# Fitting a nanobody to a cupin's helix and strand

How does a binder cover greasy side chains when charged ones sit right beside them? This site on a cupin domain-containing protein from Paenibacillus poses that problem. A helical stretch mixes valines with lysine and glutamate, while a neighboring strand offers both hydrophobic side chains and backbone hydrogen bonds.

All structures and binding effects here are computed, and none has been measured.

The target: MTSHQTVPNERIVILNRYAEREWITVFPGEDVSIRVKGEDVNGEYTFLDLVEGPGKGTFIHYHEESDEIIHIIEGVAHIHLNGKEFDAVAGDIIVIPRGVAHGFINLTDSRLCMSIMYTPSGLENMFSDVIGKSKEEVVELVTTKYKTFIVGPLNNN

The starting nanobody: QVQLQESGGGLVQAGSSLRLACAATGSSVSDYFMGWYRQAPGKQRGMVAIIINDSTTVYADSVKGRFTISRDNAKNTVYLQMNSLKPEDTATYYCHALNFGPDGISYKGTVYWGQGTQVTVSS

Predicted complex (target, then binder):
Amino acid sequence: MTSHQTVPNERIVILNRYAEREWITVFPGEDVSIRVKGEDVNGEYTFLDLVEGPGKGTFIHYHEESDEIIHIIEGVAHIHLNGKEFDAVAGDIIVIPRGVAHGFINLTDSRLCMSIMYTPSGLENMFSDVIGKSKEEVVELVTTKYKTFIVGPLNNN
Amino acid sequence: QVQLQESGGGLVQAGSSLRLACAATGSSVSDYFMGWYRQAPGKQRGMVAIIINDSTTVYADSVKGRFTISRDNAKNTVYLQMNSLKPEDTATYYCHALNFGPDGISYKGTVYWGQGTQVTVSS
Repeated sequence: MTSHQTVPNERIVILNRYAEREWITVFPGEDVSIRVKGEDVNGEYTFLDLVEGPGKGTFIHYHEESDEIIHIIEGVAHIHLNGKEFDAVAGDIIVIPRGVAHGFINLTDSRLCMSIMYTPSGLENMFSDVIGKSKEEVVELVTTKYKTFIVGPLNNN
Repeated sequence: QVQLQESGGGLVQAGSSLRLACAATGSSVSDYFMGWYRQAPGKQRGMVAIIINDSTTVYADSVKGRFTISRDNAKNTVYLQMNSLKPEDTATYYCHALNFGPDGISYKGTVYWGQGTQVTVSS
């Protein structure tokens, strides 16, 4: 950010059309579309869509620097949150403060679609950064740049 | 596959040093991303140190410059050298082993924990 003598930032109007979403395959069965980039909103937040195929999900992990808000759009997510497990269905909203361990997995035969907000932004860049990296590179990258830490498997079986 | 047993905790005064050890059986520590986490009462378990490979380590900001993680493959043991201990370091310290799945980076990996060792730092 420049000094106090710069031109004040103007708020811009953003329209990201659902039908024109661009997708990134992060891992087999996990696709992401960045709907609002943090760079376009002064780093204040980001929105993305996440699709998990049957059997796909995350480790139990936490983000040190950002809150996460999940809105279930389609399907059923099996959720771990702060030591408890439950299913979340379309229409549900889950608010995950930074530092809180969480994860989700699609245990159904249908796709799981979610909209996710992070605030402040930054974590949206992790999805593209990890593509094609070695295991060592991913662990270093997510822990140092993205302050994201894996603390357990969600599906032990 | 791997079983982890921590040792070396205790009650010490602020400014003291302790060395924690995590002895592994059933698998080699070199097969995992090894780390130390800690949990104070009423708090979530948080990262302290992770060893990526022999030359690359990651530390929580609160312990940088004071703590050192290391690995001895011959003894199948990971260590945490803790210097200049503060009351804020009081916690149960857990050894952590992470392996990713056969398809590379995926959610289907494994995570193993030790039972923990208590470190208490009095002022």

Numbering runs sequentially along each chain, without an antibody numbering scheme. Swaps are always in the nanobody, and the residues they touch are the target's. Each design is built from and compared with the current lead, initially the starting sequence.

## The CDR2 edge and the CDR3 loop

Q: Binder Asn53 only grazes target Glu136, and Ser106 only grazes Phe59. What does N53K+S106L do?

A: Predicted affinity is essentially unchanged, so the starting sequence stays. Lys53 forms a salt bridge with Glu136 and Leu106 packs against Phe59. Losses elsewhere may cancel these gains, including a hydrogen bond from binder Tyr37 to the backbone of target Ile150.

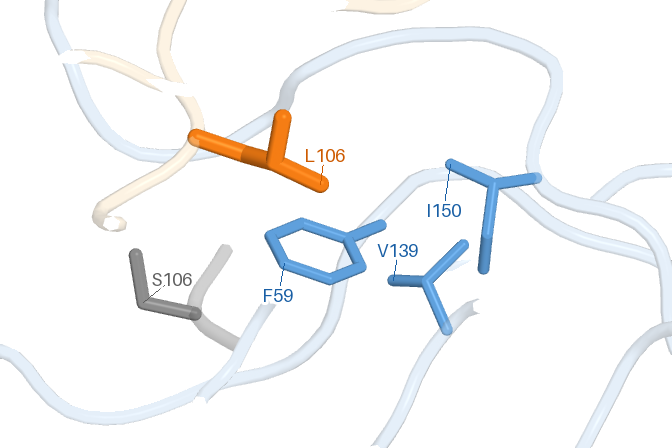
S106L near target Phe59, Val139 and Ile150, with the old binder overlaid on the new pose, the old side chain gray, the new one orange and target residues blue. Dashes in these pictures mark polar contacts in a single prediction; the text goes by what most predictions agree on, which may be fewer bonds.

Q: Binder Tyr107 lies against target Lys56, Gly57 and Thr58 and hydrogen-bonds to the Gly55 backbone, while Gly109 brushes Phe59 and Pro153. What about Y107G+G109L?

A: The pair is expected to enhance affinity and becomes the current lead. Gly107 gives up the tyrosine's contacts, and Leu109 packs on Phe59 and Pro153. Either the added packing or a less constrained loop could be responsible.

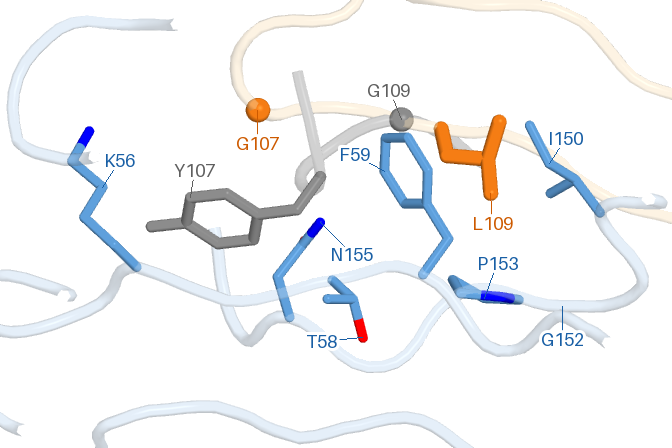
Y107G+G109L beside target Lys56, Thr58, Phe59 and Pro153.

## Hydrophobic contacts across the site

Q: Binder Phe33, in CDR1, rests on target Lys135, Glu136 and Val139, and Leu109 on Phe59 and Pro153. How does F33E+L109I fare?

A: It is predicted to destabilize the complex severely. Ile109 keeps the leucine's partners. Glu33 still touches Val139 and hydrogen-bonds to Thr143, but leaves Lys135 and Glu136. A negative charge near this helix's glutamates is the likelier culprit, though the swaps are not separated.

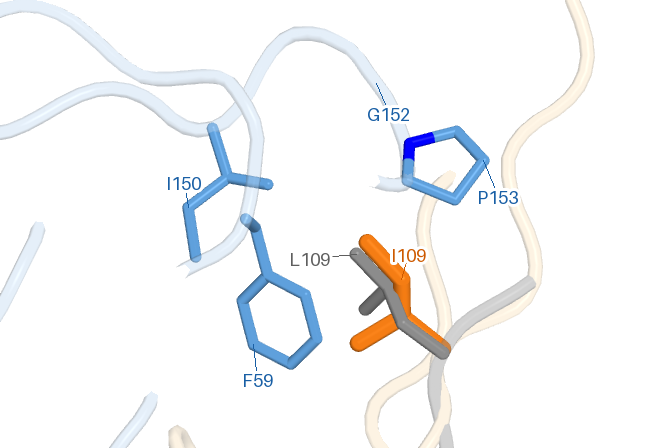
L109I with target Phe59, Ile150, Gly152 and Pro153.

Q: Binder Leu98 packs against target Ile150. What happens with L98N?

A: The predicted effect is strongly negative, and the model finds no reliable binding arrangement. Asparagine is close to leucine in size but polar, so it probably cannot replace a hydrophobic contact with Ile150.

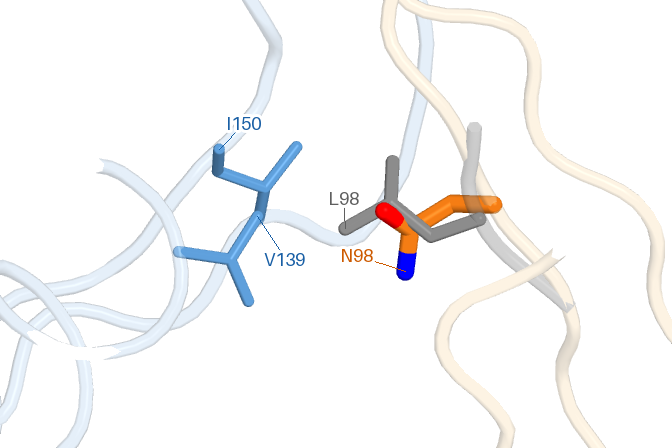
L98N overlaid on the earlier design's pose, near target Val139 and Ile150.

Q: Binder Ile105 touches target Phe27 and Val138. Does moving its branch point with I105L matter?

A: Yes, this design is expected to be a stronger binder, and it takes over as the current lead. Leu105 touches the same two residues, so the contacts alone do not explain the gain. Its shape may simply fit better.

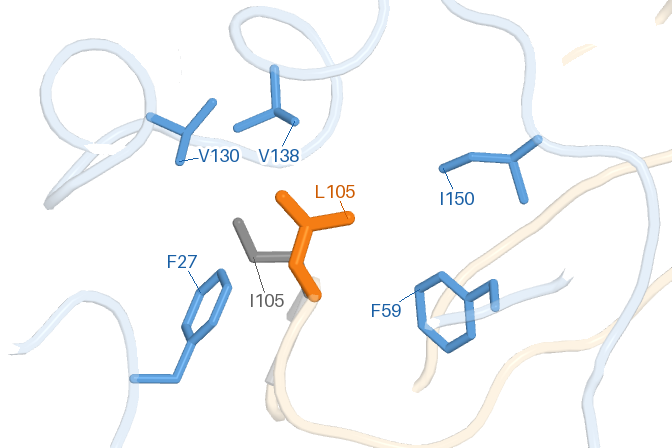
I105L among target Phe27, Phe59, Val130 and Val138.

Q: Binder Phe33 covers target Lys135, Glu136 and Val139, while Gly107 barely reaches Phe59 and Asn157. What comes of F33Y+G107K?

A: The swaps are expected to reduce affinity sharply. Tyr33 keeps Val139 and hydrogen-bonds to the Glu136 backbone, but no longer packs on Lys135. Lys107 only skims Lys135. Binder Ile52 and Thr56 also lose helix contacts, suggesting a disturbed fit that either swap could cause.

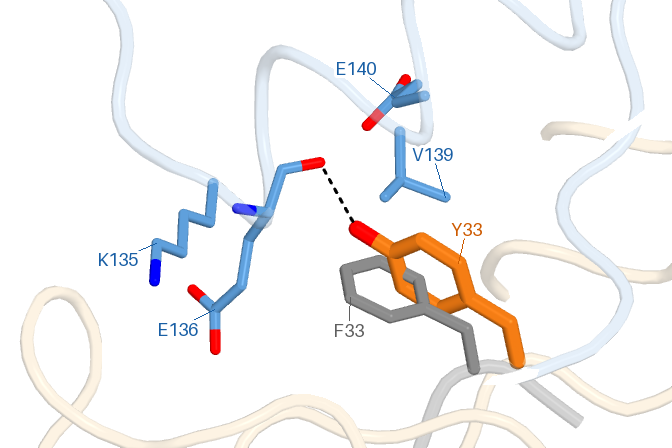
F33Y facing target Lys135, Glu136, Val139 and Glu140.

Q: In the current lead, binder Leu109 contacts target Phe59, Ile150, Gly152 and Pro153. What if L109G removes that side chain?

A: Predicted stability hardly moves, and the lead keeps its leucine. Gly109 makes little contact, but binder Leu98 now reaches Phe59 and His96 hydrogen-bonds to the Ile150 backbone, perhaps compensating. This hints that the earlier gain from Y107G+G109L owes more to removing the tyrosine.

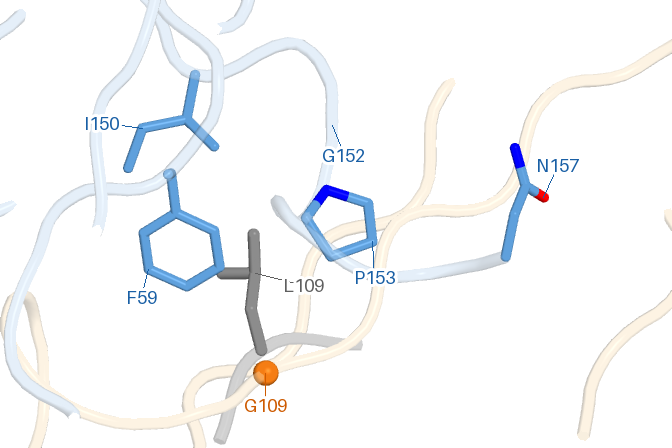
L109G beside target Phe59, Ile150, Gly152 and Pro153.

## The helix face and the strand beside it

Q: Binder Ile52, in CDR2, sits on target Val139 and Glu140. What is the effect of I52P?

A: The design is expected to be a far weaker binder, with no dependable modelled pose. Proline removes a backbone hydrogen-bond donor and restricts the chain, so it may distort CDR2 as well as sacrifice the isoleucine's packing.

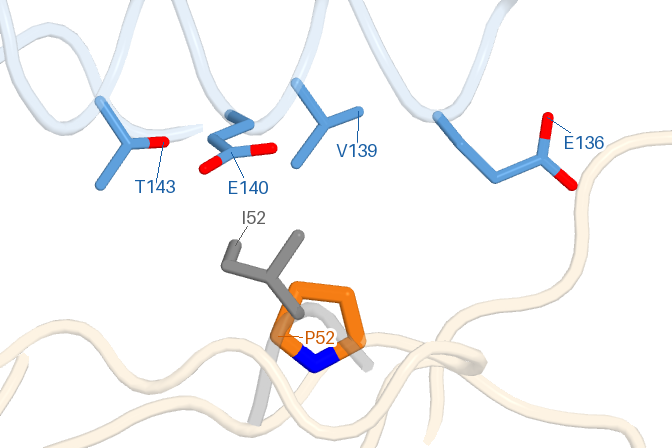
I52P near target Glu136, Val139, Glu140 and Thr143.

Q: Binder Phe33 packs on target Lys135, Glu136 and Val139, and Gly101 has no lasting contact. How about F33Y+G101E?

A: The predicted effect is large and negative. Glu101 forms a salt bridge with Lys135, but Tyr33 retains only Val139. Binder Leu105 leaves Val138, and Trp113 loses its hydrogen bond to the Val151 backbone. Both Tyr33 designs fare badly, which casts suspicion on the hydroxyl without isolating it.

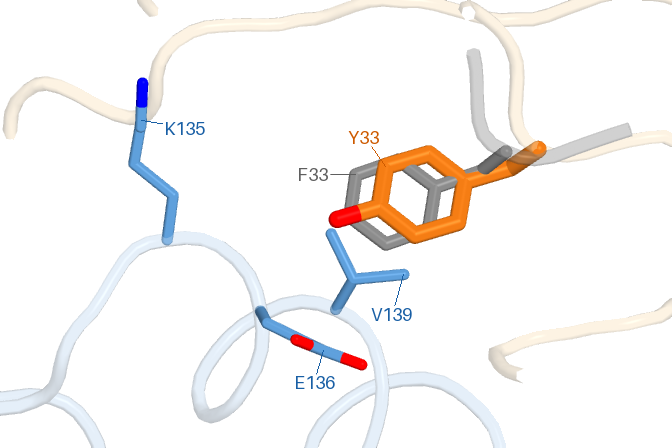
F33Y against target Lys135, Glu136 and Val139.

Q: Binder Leu109 touches target Phe59, Ile150, Gly152 and Pro153, and Val111 lies along Val151, Gly152 and Pro153. What does L109V+V111I change?

A: No clear shift in affinity is predicted, and the lead stands. Val109 keeps only Phe59 and Pro153, while Ile111 adds Ile150. The two appear to cover much the same surface between them.

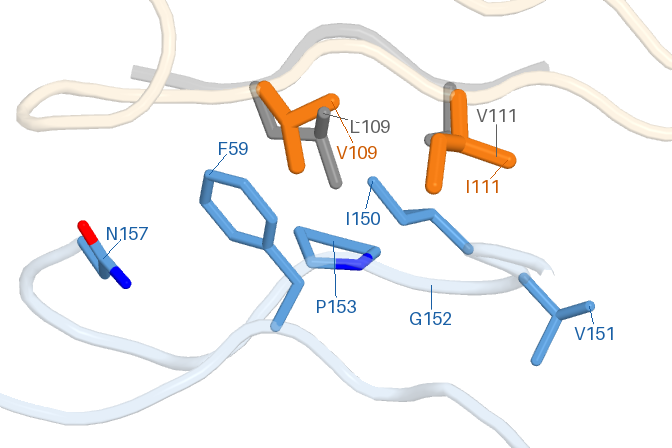
L109V+V111I along target Phe59, Ile150, Val151, Gly152 and Pro153.

## The CDR3 tip and its neighbors

Q: Binder Leu105 nestles against target Phe27 and Val138. What does an aromatic ring do in L105Y?

A: It is predicted to destabilize the complex greatly. Tyr105 loses both partners and barely meets Lys135, while binder Phe33, Ile52 and Phe100 each lose a contact. The ring is probably too bulky or polar for the leucine's place.

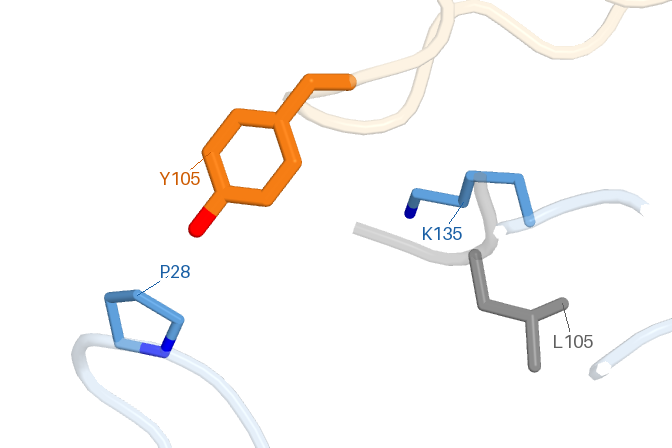
L105Y near target Pro28 and Lys135, with the old binder overlaid on the new pose.

Q: Binder Phe33 spans target Lys135, Glu136 and Val139, and Leu105 meets Phe27 and Val138. What follows from shrinking both with F33L+L105V?

A: Expected affinity drops steeply. Leu33 scarcely reaches Val139, and Val105 holds no consistent contact. Both seem too small for their places, though their shares of the loss are unknown.

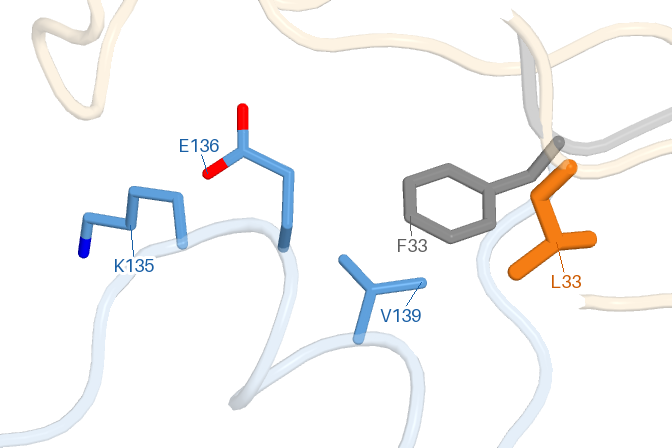
F33L opposite target Lys135, Glu136 and Val139.

Q: Binder Gly101 has no steady partner, while Leu105 has target Phe27 and Val138. Where does G101V+L105M land?

A: This design is expected to be a weaker binder. Val101 finds no partner either. Met105 moves to Glu30, packing there and making a backbone hydrogen bond. Leaving the hydrophobic patch may be costly, or valine may restrict the loop.

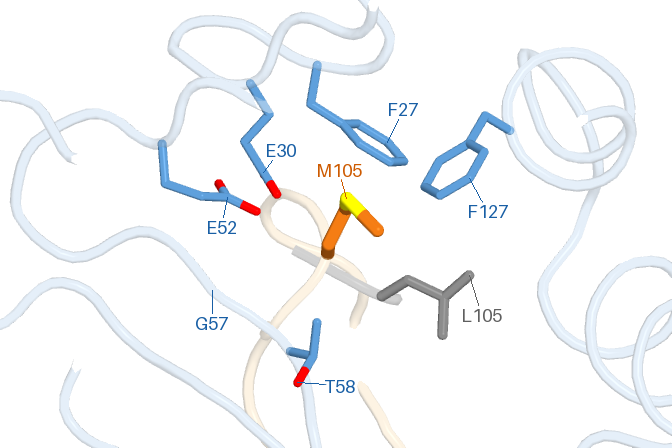
L105M near target Phe27, Glu30 and Phe127, with the old binder overlaid on the new pose.

## CDR1 and CDR2 along the helix

Q: Binder Phe33 lies across target Lys135, Glu136 and Val139, and binder Val58 touches Thr144. What does F33I+V58I bring?

A: The predicted effect is negative. Ile58 extends to Glu140 and Thr143, but Ile33 holds only Val139, and binder Phe100 and Leu109 both lose Ile150. The added packing apparently fails to make up for these losses.

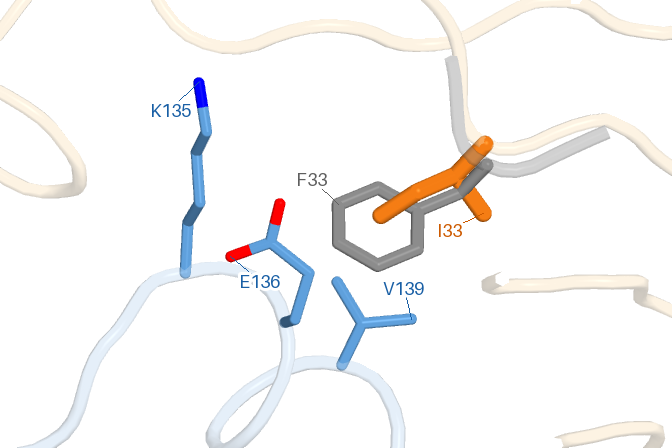
F33I next to target Lys135, Glu136 and Val139.

Q: Binder Thr56 packs against target Glu140. How does T56Y compare?

A: It is expected to reduce affinity heavily, and no convincing pose emerges. With no contacts to inspect, crowding against the helix by the much larger ring is only a guess.

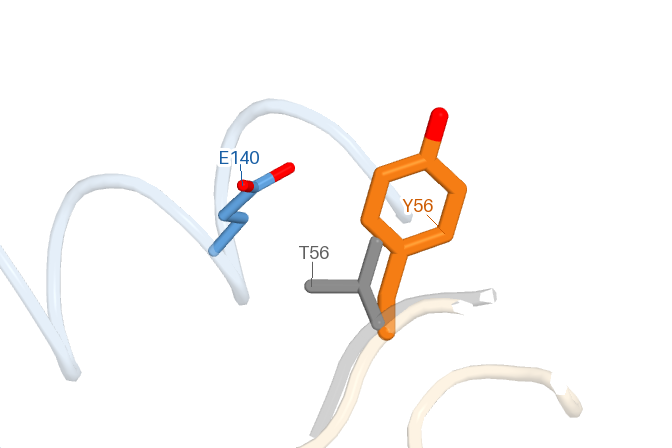
T56Y overlaid on the earlier design's pose, beside target Glu140.

## CDR3 between helix and strand

Q: Binder Gly101 makes no regular contact, and Leu109 packs on target Phe59, Ile150, Gly152 and Pro153. What about G101W+L109M?

A: A much weaker binder is predicted. Met109 keeps all the leucine's partners, Trp101 gains none, and binder Leu105 loses both Phe27 and Val138. Since position 109 tolerates other changes, tryptophan reshaping the loop is the likelier cause.

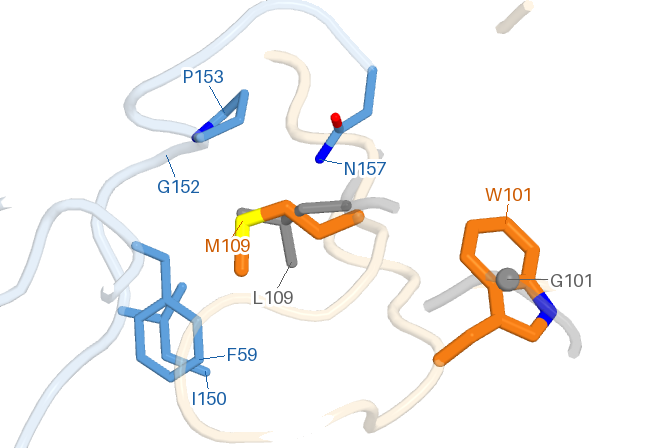
G101W+L109M, with target Phe59, Ile150, Gly152 and Pro153 drawn.

Q: Binder Phe100 touches target Phe59, Lys135, Val139 and Ile150, while Leu109 shares Phe59 and Ile150 and adds Gly152 and Pro153. What results from F100L+L109G?

A: The pair is predicted to stabilize the complex and becomes the current lead. Leu100 trades Ile150 for Val138, and Gly109 makes only glancing contact. Binder Leu98 reaches Phe59, and His96 hydrogen-bonds to the Ile150 backbone. Because L109G alone is neutral, F100L probably supplies the gain, at least in this pairing, perhaps by fitting the helix better.

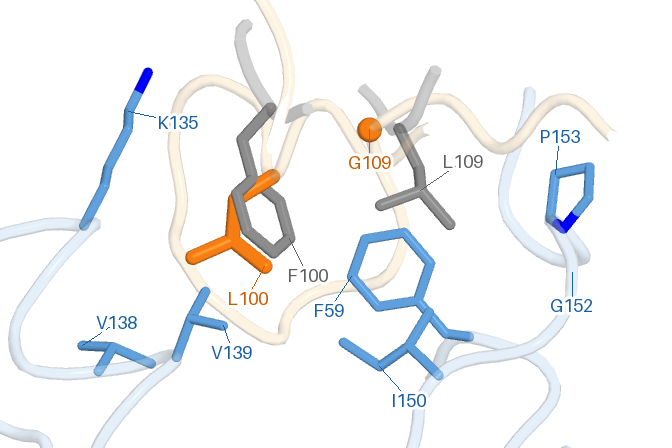
F100L+L109G among target Phe59, Lys135, Val138, Val139, Ile150 and Pro153.

Q: Binder Ser106 packs on target Phe27 and makes a backbone hydrogen bond to Asn155, while Val111 contacts Phe59, Val151, Gly152 and Pro153. What does S106Y+V111M do?

A: The predicted effect is strongly negative, so the lead is retained. Tyr106 packs on Val26 and Phe27 but drops the Asn155 bond. Met111 adds Ile150, while binder His96 loses its bond to that residue's backbone. The extra bulk may displace these hydrogen bonds, though neither swap is tested alone.

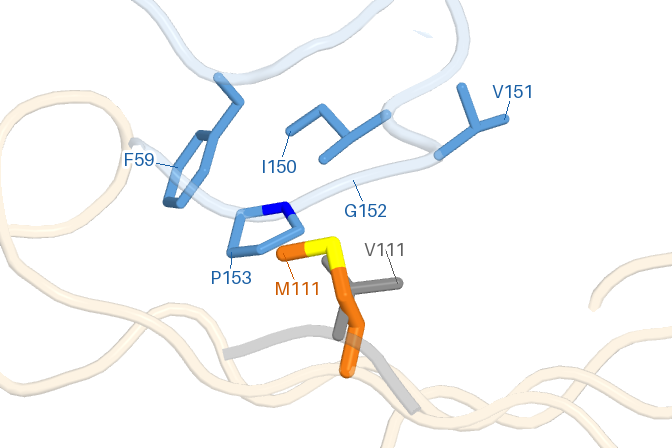
V111M along target Phe59, Ile150, Val151, Gly152 and Pro153.

## What this surface asks of a binder

The best design overall carries F100L+I105L+Y107G, with position 109 back at its original glycine. It has a confidently modelled interface and is expected to be a far stronger binder than the start.

Its sequence: QVQLQESGGGLVQAGSSLRLACAATGSSVSDYFMGWYRQAPGKQRGMVAIIINDSTTVYADSVKGRFTISRDNAKNTVYLQMNSLKPEDTATYYCHALNLGPDGLSGKGTVYWGQGTQVTVSS

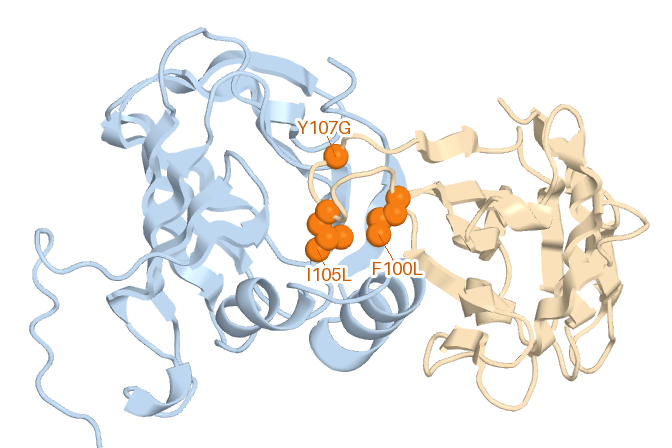
The whole final complex, with the target pale blue, the binder pale orange and side chains that differ from the start as orange spheres.

On the target's helical face, the predictions favor well-fitted hydrophobic side chains. Binder Phe33 and Ile52 cover Val139 and the charged residues around it, Leu100 bridges Phe59 and the helix, and Leu105 settles against Val130, Val138 and Val142. Every design replacing Phe33 is predicted to be weaker, although each includes a second swap.

Along the target's strand, they favor a hydrophobic Leu98 against Ile150, with binder His96 and Trp113 hydrogen-bonding to the backbone of Ile150 and Val151. Binder Met47 and Ile50 cover Phe149. Glycine suits binder position 107, and position 109 accepts glycine, leucine or, alongside Ile111, valine.

The predictions argue against asparagine at binder position 98, proline at 52 and tyrosine at 56 or 105, and less directly against replacing Gly101 or enlarging Ser106 and Val111 together. Neither design with an engineered salt bridge improves predicted binding, so the shape of the hydrophobic contacts looks like the better place to work.